Designing an antibody Fv against a Streptomyces SseB domain protein

How can an antibody cover a surface where hydrophobic side chains, charged groups and exposed backbone lie side by side? Burying the first is generally favourable, but the others need partners to replace the water they lose. That is the problem posed by this site on an SseB N-terminal domain-containing protein from Streptomyces. All structures and binding outcomes here are computed, not measured.

Target sequence: MPLTEEIADMYAYEGDPAALIGEFRRTSVLVPVSDDALMTAEWGGIRWLYAFTDEDALNRFALTRGSAPETRWQYVSALGARLLDVVVPAVQGPAGVALDAGSEQGMLFPPAPGIVPDSVAVRTDDGDQAPPDPAAATRPGGERI

Starting design: VH: QVQLLESGAELARPGASVKLSCKASGYPFTDSWMQWVRQRPGQGLEWIGAIAPNNGETRYSQKFKGKATLTADTSSSTASMQLSSLASEDSAVYYCARYLVTIDYWGQGTSVTVSS VL: DIQMTQSPSSLSASLGGKVTITCKANQDIYNELAWYQHKPGKGPRLLIYYAKYLHSGISSRFSGSGSGRDYSFSISNLEPEDAATYYCLQVLSKPDTFGGGTKLEIK

Backbone model:
């Protein structure tokens, strides 16, 4: 099932977090780059790496940030899995991915066990919890933006 | 502009150690992996390993475990690789390279020559 | 480890022409492949990443394609500056592995 359908199911309260994480990991996304650095935002004590499902999503976000409609942001394409497994561990702080920020169906992938490598995962505010059981190898992910 | 400036050529005897450096500028040093790659004379490129300067996490090719030791100094934006127990096989050009979402910028290379 | 078989190992071509270089992986690598240009005395230069996207500032004379295990890299309208050795690199799994390289001469 395509990533956009997995996200839509989450908003309809019919989602499967393990399927969402799996589909994100297999999906190529656009990662904006400015001044040879990843574009990020700090929110809730977490650095959020921006990622977008297509150029339309990226350009809509750019407009919300005050860019002119004809301005084209620079970006690189990468698999979601590369962002979670390779890029996140190198970024200073606890870090996650914010997919399609500024849209009605954005999704957050926080630095939790089962989403990012255990070496850079952080505990949630609701205390210690055993690894989630869905699909045994993955944790629930994705939060509405 | 991203720049990776590597240290100068090294001449060493067998059994010695050398430490190569790679000074980064033009980007946030603590937000990306630094990779190390070598090229032996007449050979292709070989991946050695990587370090995340933000927390010191390292990954090594199995071939280079025990041979290479990677470190990073965030105060000077400098990544370093120590090569130990040098042998003639270690004579090569050694590159550092930045990994943002792929390996996108490279240093100029450091020549290491091991001779008796 | 993933093995990358790059071919040809060398080739010679005329100014204004077109060349194609291939890399084959011993397993699917899901477009996690980059192409580099390497000239003596310099560090390699990234040309193409994720199999098909131009790196910032790279001429559209360079192109990449492929999927699964089979990937191709082409240079059109060859210029003298294109004389170099070209490498593919898989970044799907560690250790990252390069193809054996292709030395391009412009005659």
């Amino acid at each position: 099932m395509p990533l956009t359908e997995e996200i839509a199911d989450m908003y309809a309260y019919e989602g499967d977090p393990a399927a969402l994480i799996g589909e994100f990991r297999r999906t190529s996304v656009l990662v904006p780059v400015s001044d040879d650095a990843l574009m990020t935002a700090e929110w809730g004590g977490i650095r959020w790496l921006y990622a977008f499902t297509d150029e339309d999503a990226l350009n809509r976000f750019a407009l919300t940030r005050g860019s002119a409609p004809e301005t084209r942001w620079q970006y690189v394409s990468a698999l979601g899995a590369r962002l979670l497994d390779v890029v996140v561990p190198a970024v200073q702080g606890p870090a996650g991915v914010a997919l399609d920020a500024g849209s009605e169906q954005g999704m957050l992938f926080p630095p939790a066990p089962g989403i990012v490598p255990d070496s850079v995962a952080v505990r949630t505010d609701d205390g210690d919890q055993a690894p989630p059981d869905p699909a045994a190898a993955t944790r629930p992910g994705g939060e509405r933006i | 502009q991203v720049q990776l400036l590597e240290s100068g050529a090294e001449l060493a005897r067998p059994g010695a150690s050398v430490k190569l450096s790679c000074k980064a500028s033009g980007y946030p040093f603590t937000d990306s992996w630094m990779q190390w790659v070598r090229q032996r004379p007449g050979q292709g490129l070989e991946w050695i390993g990587a370090i995340a300067p933000n927390n010191g996490e390292t990954r090594y090719s199995q071939k280079f475990k025990g041979k290479a030791t990677l470190t990073a100094d965030t105060s000077s934006s400098t990544a370093s690789m120590q090569l130990s127990s040098l042998a003639s096989e270690d004579s090569a050009v050694y590159y550092c390279a930045r990994y943002l979402v792929t390996i996108d910028y490279w240093g100029q290379g450091t020549s290491v020559t091991v001779s008796s | 480890d993933i093995q990358m078989t790059q071919s040809p190992s060398s080739l010679s071509a005329s100014l204004g022409g077109k060349v194609t270089i291939t890399c084959k992986a011993n397993q699917d690598i899901y477009n996690e492949l980059a192409w580099y240009q390497h000239k003596p005395g310099k560090g390699p230069r990234l040309l193409i990443y994720y199999a098909k996207y131009l790196h910032s500032g790279i001429s559209s004379r360079f192109s990449g394609s492929g999927s699964g295990r089979d990937y191709s890299f082409s240079i059109s309208n060859l210029e003298p500056e294109d004389a170099a050795t070209y490498y593919c690199l898989q970044v799907l799994s560690k250790p990252d592995t390069f193809g054996g390289g292709t030395k391009l001469e412009i005659k």

Binder residues are marked HC for heavy chain or LC for light chain, and unmarked residues belong to the target. Numbering is sequential along each chain.

Does combining alanine in place of HC Ser32, glutamate in place of HC Tyr99, aspartate in place of LC Glu32 and tyrosine in place of LC Leu92 improve binding? Yes, predicted binding improves, and this becomes the working design. In CDR-H3, HC Glu99 forms a salt bridge with Arg82, where tyrosine lay against Arg82 and Val86. LC Asp32 keeps its predecessor's bridge to Arg82 but loses Leu79, while the other two positions make little contact. A second carboxylate beside the arginine plausibly helps, though no substitution is tested alone.

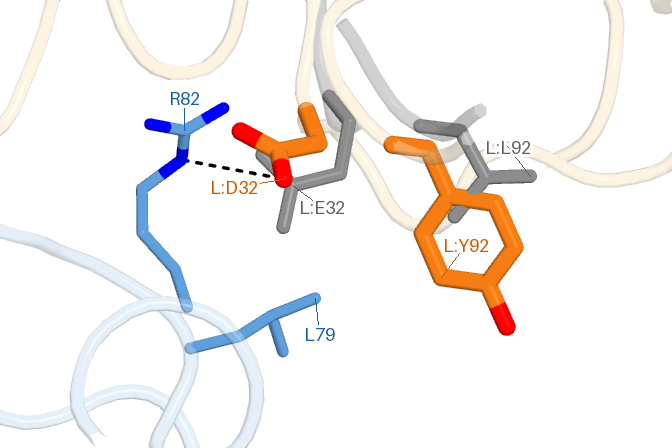
Aspartate at LC 32 and tyrosine at LC 92, shown with Leu79 and Arg82, with old side chains gray, new ones orange and target residues blue. These views use one predicted model apiece and draw its polar contacts as dashes; the discussion ignores those that don't recur across predictions.

Where does a design with leucine in place of HC Ala52 and glycine in place of HC Asn54 stand against the working design? Far behind in predicted binding. In CDR-H2, the asparagine hydrogen-bonds to the Val91 backbone, and the alanine grazes Pro89 and Ala90. The variant cannot be placed reliably. Glycine removes a bonding amide and leucine may crowd the surface, so either could be responsible.

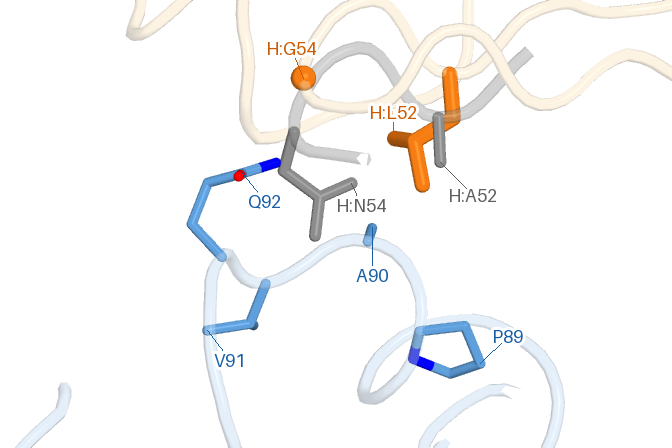
Glycine at HC 54 and leucine at HC 52, with Pro89, Ala90, Val91 and Gln92.

True or false: lysine in place of HC Arg98, proline in place of HC Leu100, isoleucine in place of LC Val91 and aspartate in place of LC Tyr92 together strengthen binding? False; predicted binding gets much weaker, with no dependable bound structure. In the working design, HC Arg98 bonds to the Asp36 backbone, HC Leu100 rests on Ala37 and Leu38, and LC Val91 meets Arg82. Proline may distort CDR-H3, but the effects cannot be separated.

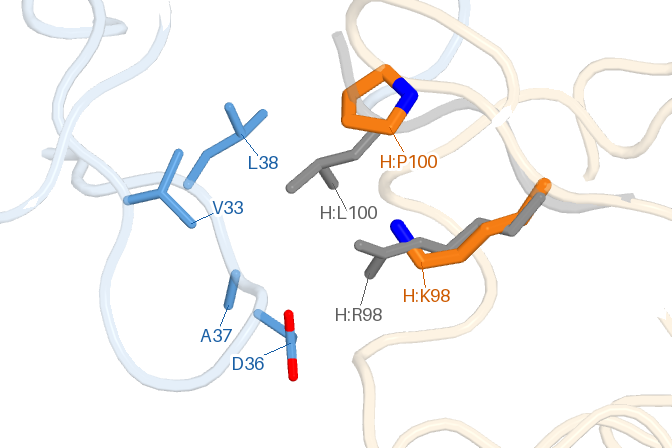
Proline at HC 100 and lysine at HC 98, overlaid on the earlier pose, with Val33, Asp36, Ala37 and Leu38.

Does leucine in place of HC Asp31 make a better binder? No, it is predicted to make a far worse one. This CDR-H1 aspartate forms a salt bridge with Arg47, touches Val91 and hydrogen-bonds to the Gln92 backbone. Leucine can make neither polar interaction, which probably explains why no convincing complex emerges.

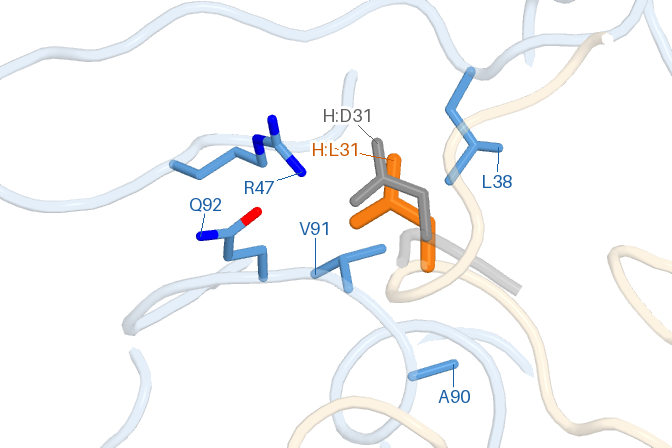
Leucine at HC 31, overlaid on the earlier pose, with Arg47, Val91 and Gln92.

What happens to complex formation with valine in place of HC Leu100 and glutamate in place of LC Tyr30? It is predicted to be strongly disfavoured, and the binder's placement becomes uncertain. Valine may be too short to reach Ala37 and Leu38 as leucine does. The CDR-L1 tyrosine only brushes Leu79, but a charge near that hydrophobic residue could also be costly.

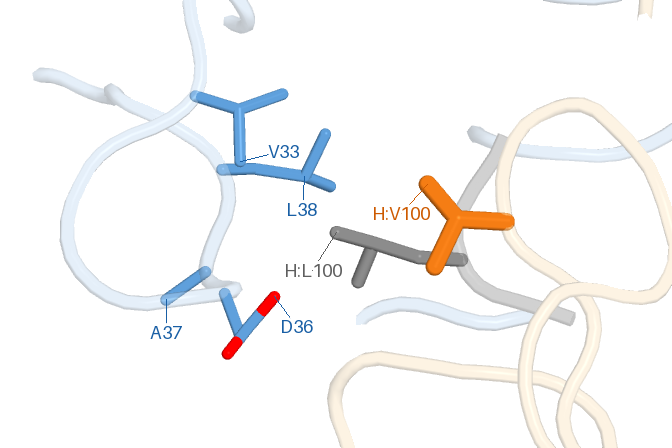
Valine at HC 100, overlaid on the earlier pose, with Val33, Ala37 and Leu38.

Does leucine in place of LC Val91 damage the interface? No, it is expected to benefit binding, and it joins the working design. This CDR-L3 position keeps its backbone hydrogen bond to Arg82 but no longer packs against it, while HC Leu100 gains contact with Val33. The local contacts do not explain the gain, which may come from a small resettling of CDR-H3.

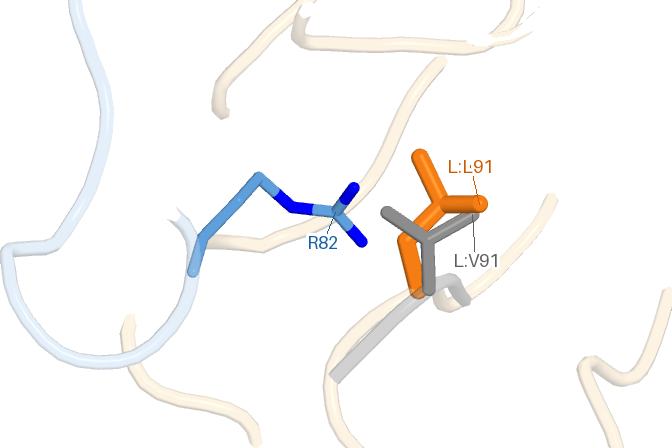
Leucine in place of LC Val91, with Arg82.

Does methionine in place of HC Ala32 improve binding? No, it makes predicted binding worse. The CDR-H1 alanine grazes Ala90, and methionine adds only glancing contacts with Asp36 and Ala37. HC Arg98 gains a salt bridge to Asp36 and HC Val101 reaches Ala78, but HC Thr30 loses its backbone bond to Gln92, HC Tyr105 its bond to Asp36, and HC Leu100 its contact with Ala37. The extra bulk seems to displace its neighbours.

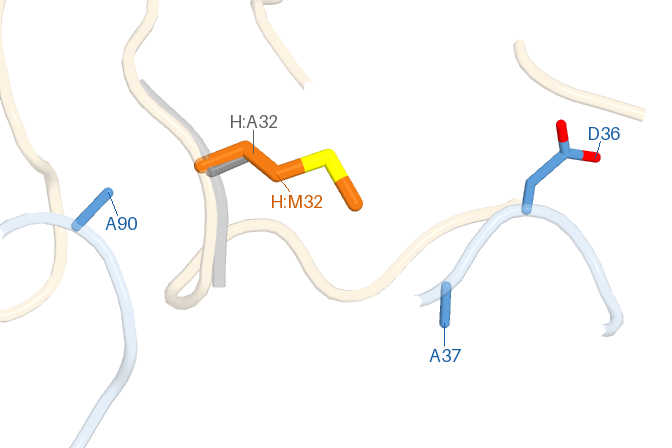
Methionine at HC 32, with Asp36, Ala37 and Ala90.

Where does a design stand with methionine in place of both HC Asp31 and HC Ala32, tyrosine in place of HC Arg59 and isoleucine in place of HC Glu99? Far behind the working design in computed binding, with no trustworthy pose. It removes acidic partners of both Arg47 and Arg82, a likely cause, and repeats the unfavourable methionine at HC 32. HC Arg59, in CDR-H2, has only a faint contact with Asp85 to lose.

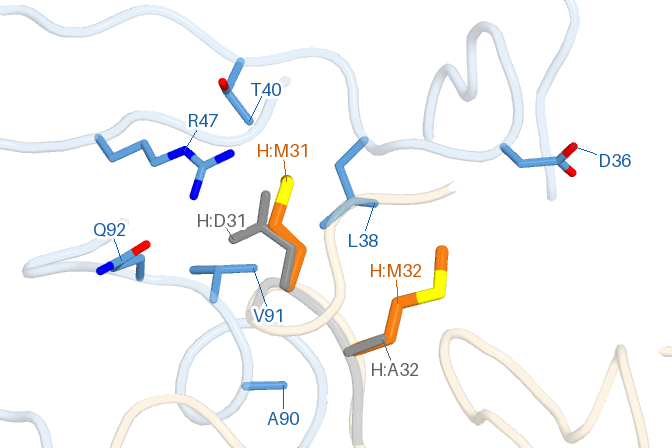
Methionines at HC 31 and HC 32, overlaid on the earlier pose, with Asp36, Arg47, Ala90 and Gln92.

True or false: tyrosine in place of HC Leu100 strengthens binding? False; modelled binding gets much weaker. Leucine fits against Val33, Ala37 and Leu38, whereas tyrosine keeps only the last two. The binder shifts, separating HC Pro28 from Ala37 and breaking the hydrogen bonds between HC Thr30 and Gln92. The ring appears too large for this hydrophobic patch.

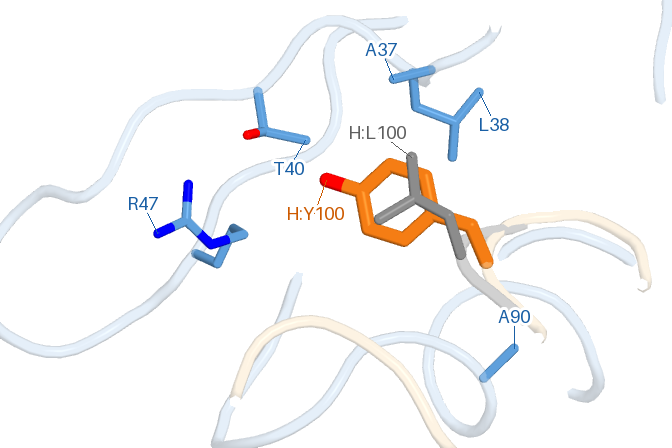
Tyrosine at HC 100, with the old binder overlaid on the new pose, alongside Ala37, Leu38, Thr40 and Arg47.

Do asparagine in place of HC Asp31 and glycine in place of HC Leu100 make a better binder? No, a far worse one by prediction, and its position on the target is unresolved. Asparagine keeps aspartate's shape but lacks the charge that pairs with Arg47, while glycine offers no side chain to Val33, Ala37 and Leu38. Either loss could matter.

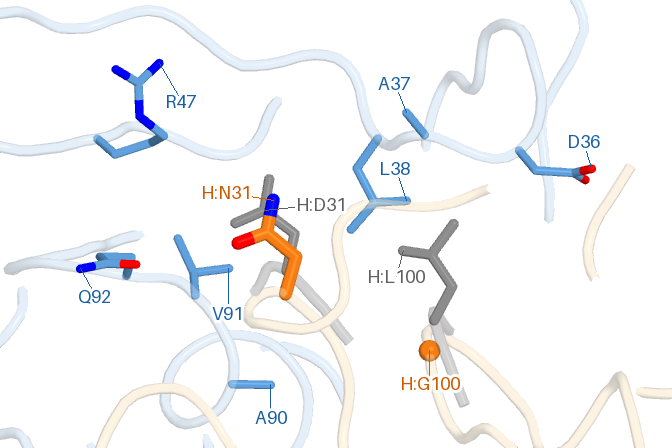
Asparagine at HC 31 and glycine at HC 100, with Ala37, Leu38, Arg47 and Gln92.

How does complex formation respond to valine in place of HC Tyr27, serine in place of HC Asp31, leucine in place of LC Tyr50 and arginine in place of LC Leu91? It is predicted to be disfavoured. HC Ser31 touches Ile145 instead of Arg47, Val91 and Gln92, and HC Thr30 also lets go of Gln92. LC Arg91 keeps the backbone bond to Arg82 but brings a like charge close to it. In CDR-L2, LC Leu50 trades Ser28 for Ala78, while HC 27 still only skims Asp36. Lost polar bonds and repulsion are plausible causes.

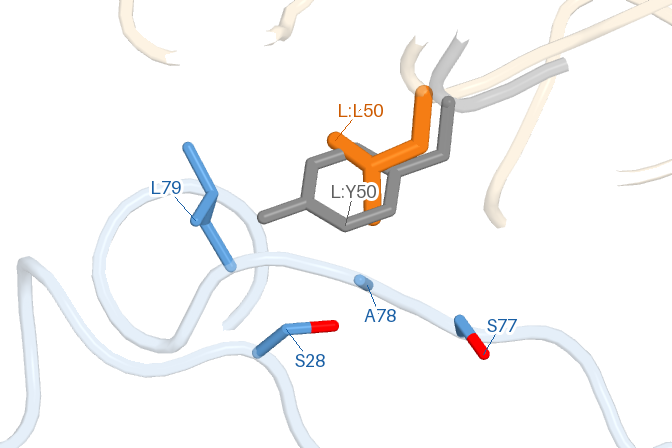
Leucine at LC 50, with Ser28, Ser77, Ala78 and Leu79.

Do leucine in place of HC Asn54 and valine in place of HC Arg59 damage the interface? Yes, binding is expected to suffer greatly. Leucine still touches Gln92 but cannot reproduce the asparagine's hydrogen bonds to the Pro89 and Ala90 backbone. HC Thr30 and HC Asp31 also lose their bonds to Gln92. Valine gives up only a marginal contact with Asp85, so the missing amide is the likelier cause.

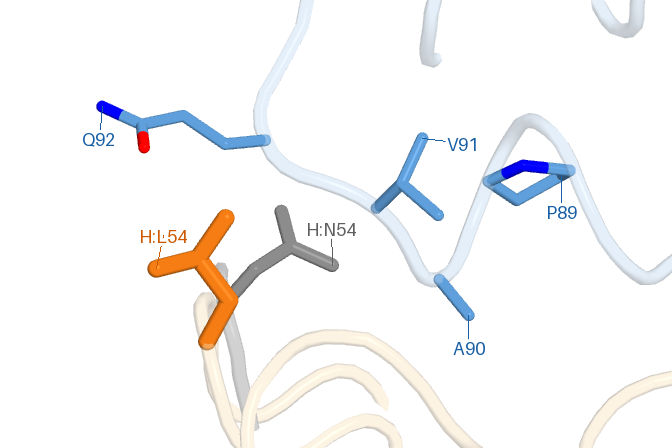
Leucine at HC 54, with Pro89, Ala90, Val91 and Gln92.

Do leucine in place of HC Glu57 and lysine in place of LC Tyr53 improve binding? Yes, predicted binding improves, and both are carried forward. In CDR-H2, leucine lies against Ser119, where glutamate made a hydrogen bond. In CDR-L2, lysine contacts Ser77 as tyrosine did. HC Asn54 switches a backbone partner from Pro89 to Val91, HC Asn55 takes up Pro89, and HC Val101 gains Val31. These adjustments may explain the benefit, though neither substitution can be credited alone.

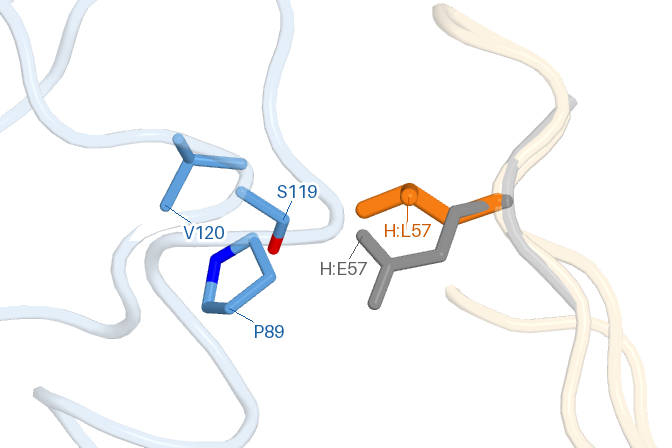
Leucine at HC 57, with Pro89, Ser119 and Val120.

Where does a design stand with leucine in place of HC Asp31, tryptophan in place of HC Ala32, isoleucine in place of HC Asn55 and leucine in place of HC Val101? Far behind the working design in predicted binding, with no well-defined complex. The side chains that bond to Arg47 and the Pro89 backbone are gone. Tryptophan may crowd Ala90, and leucine may overfill the space where the CDR-H3 valine meets Val31 and Val76. Given its earlier effect alone, HC Leu31 could be enough.

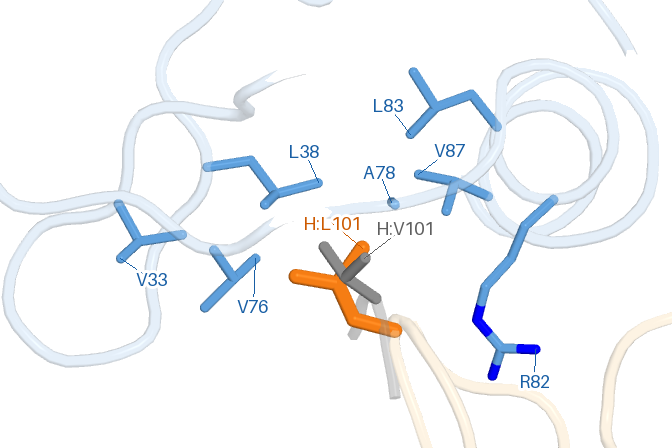
Leucine at HC 101, with Val33, Val76, Ala78 and Arg82.

The best design overall is the one that adds HC Leu57 and LC Lys53 to the retained HC Ala32, HC Glu99, LC Asp32, LC Leu91 and LC Tyr92. It is predicted to bind far better than the start, through a confidently modelled interface.

Final design: VH: QVQLLESGAELARPGASVKLSCKASGYPFTDAWMQWVRQRPGQGLEWIGAIAPNNGLTRYSQKFKGKATLTADTSSSTASMQLSSLASEDSAVYYCARELVTIDYWGQGTSVTVSS VL: DIQMTQSPSSLSASLGGKVTITCKANQDIYNDLAWYQHKPGKGPRLLIYYAKKLHSGISSRFSGSGSGRDYSFSISNLEPEDAATYYCLQLYSKPDTFGGGTKLEIK

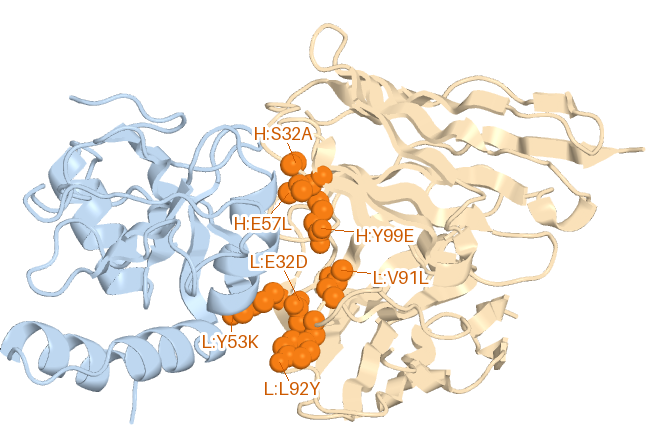
The whole final complex, with the target pale blue, the binder pale orange and side chains that differ from the start as orange spheres.

What does this target want from a binder? The predictions favour carboxylates facing its arginines: HC Asp31 at Arg47, supported by a single substitution, and HC Glu99 with LC Asp32 at Arg82, supported less directly. They favour moderately sized aliphatic residues in CDR-H3, most clearly HC Leu100 against Val33, Ala37 and Leu38, with HC Val101 beside it, and they prefer leucine to valine at LC 91. The backbone from Val86 to Gln92 is served by hydrogen bonds from HC Thr30, HC Asp31, HC Trp33, HC Asn54 and HC Asn55.

The predictions argue against removing the charge at HC 31, adding bulk at HC 32 or placing tyrosine at HC 100. With less certainty, because the substitutions come in combinations, they also discourage shrinking HC 100, losing the amide at HC 54 and putting a positive charge beside Arg82.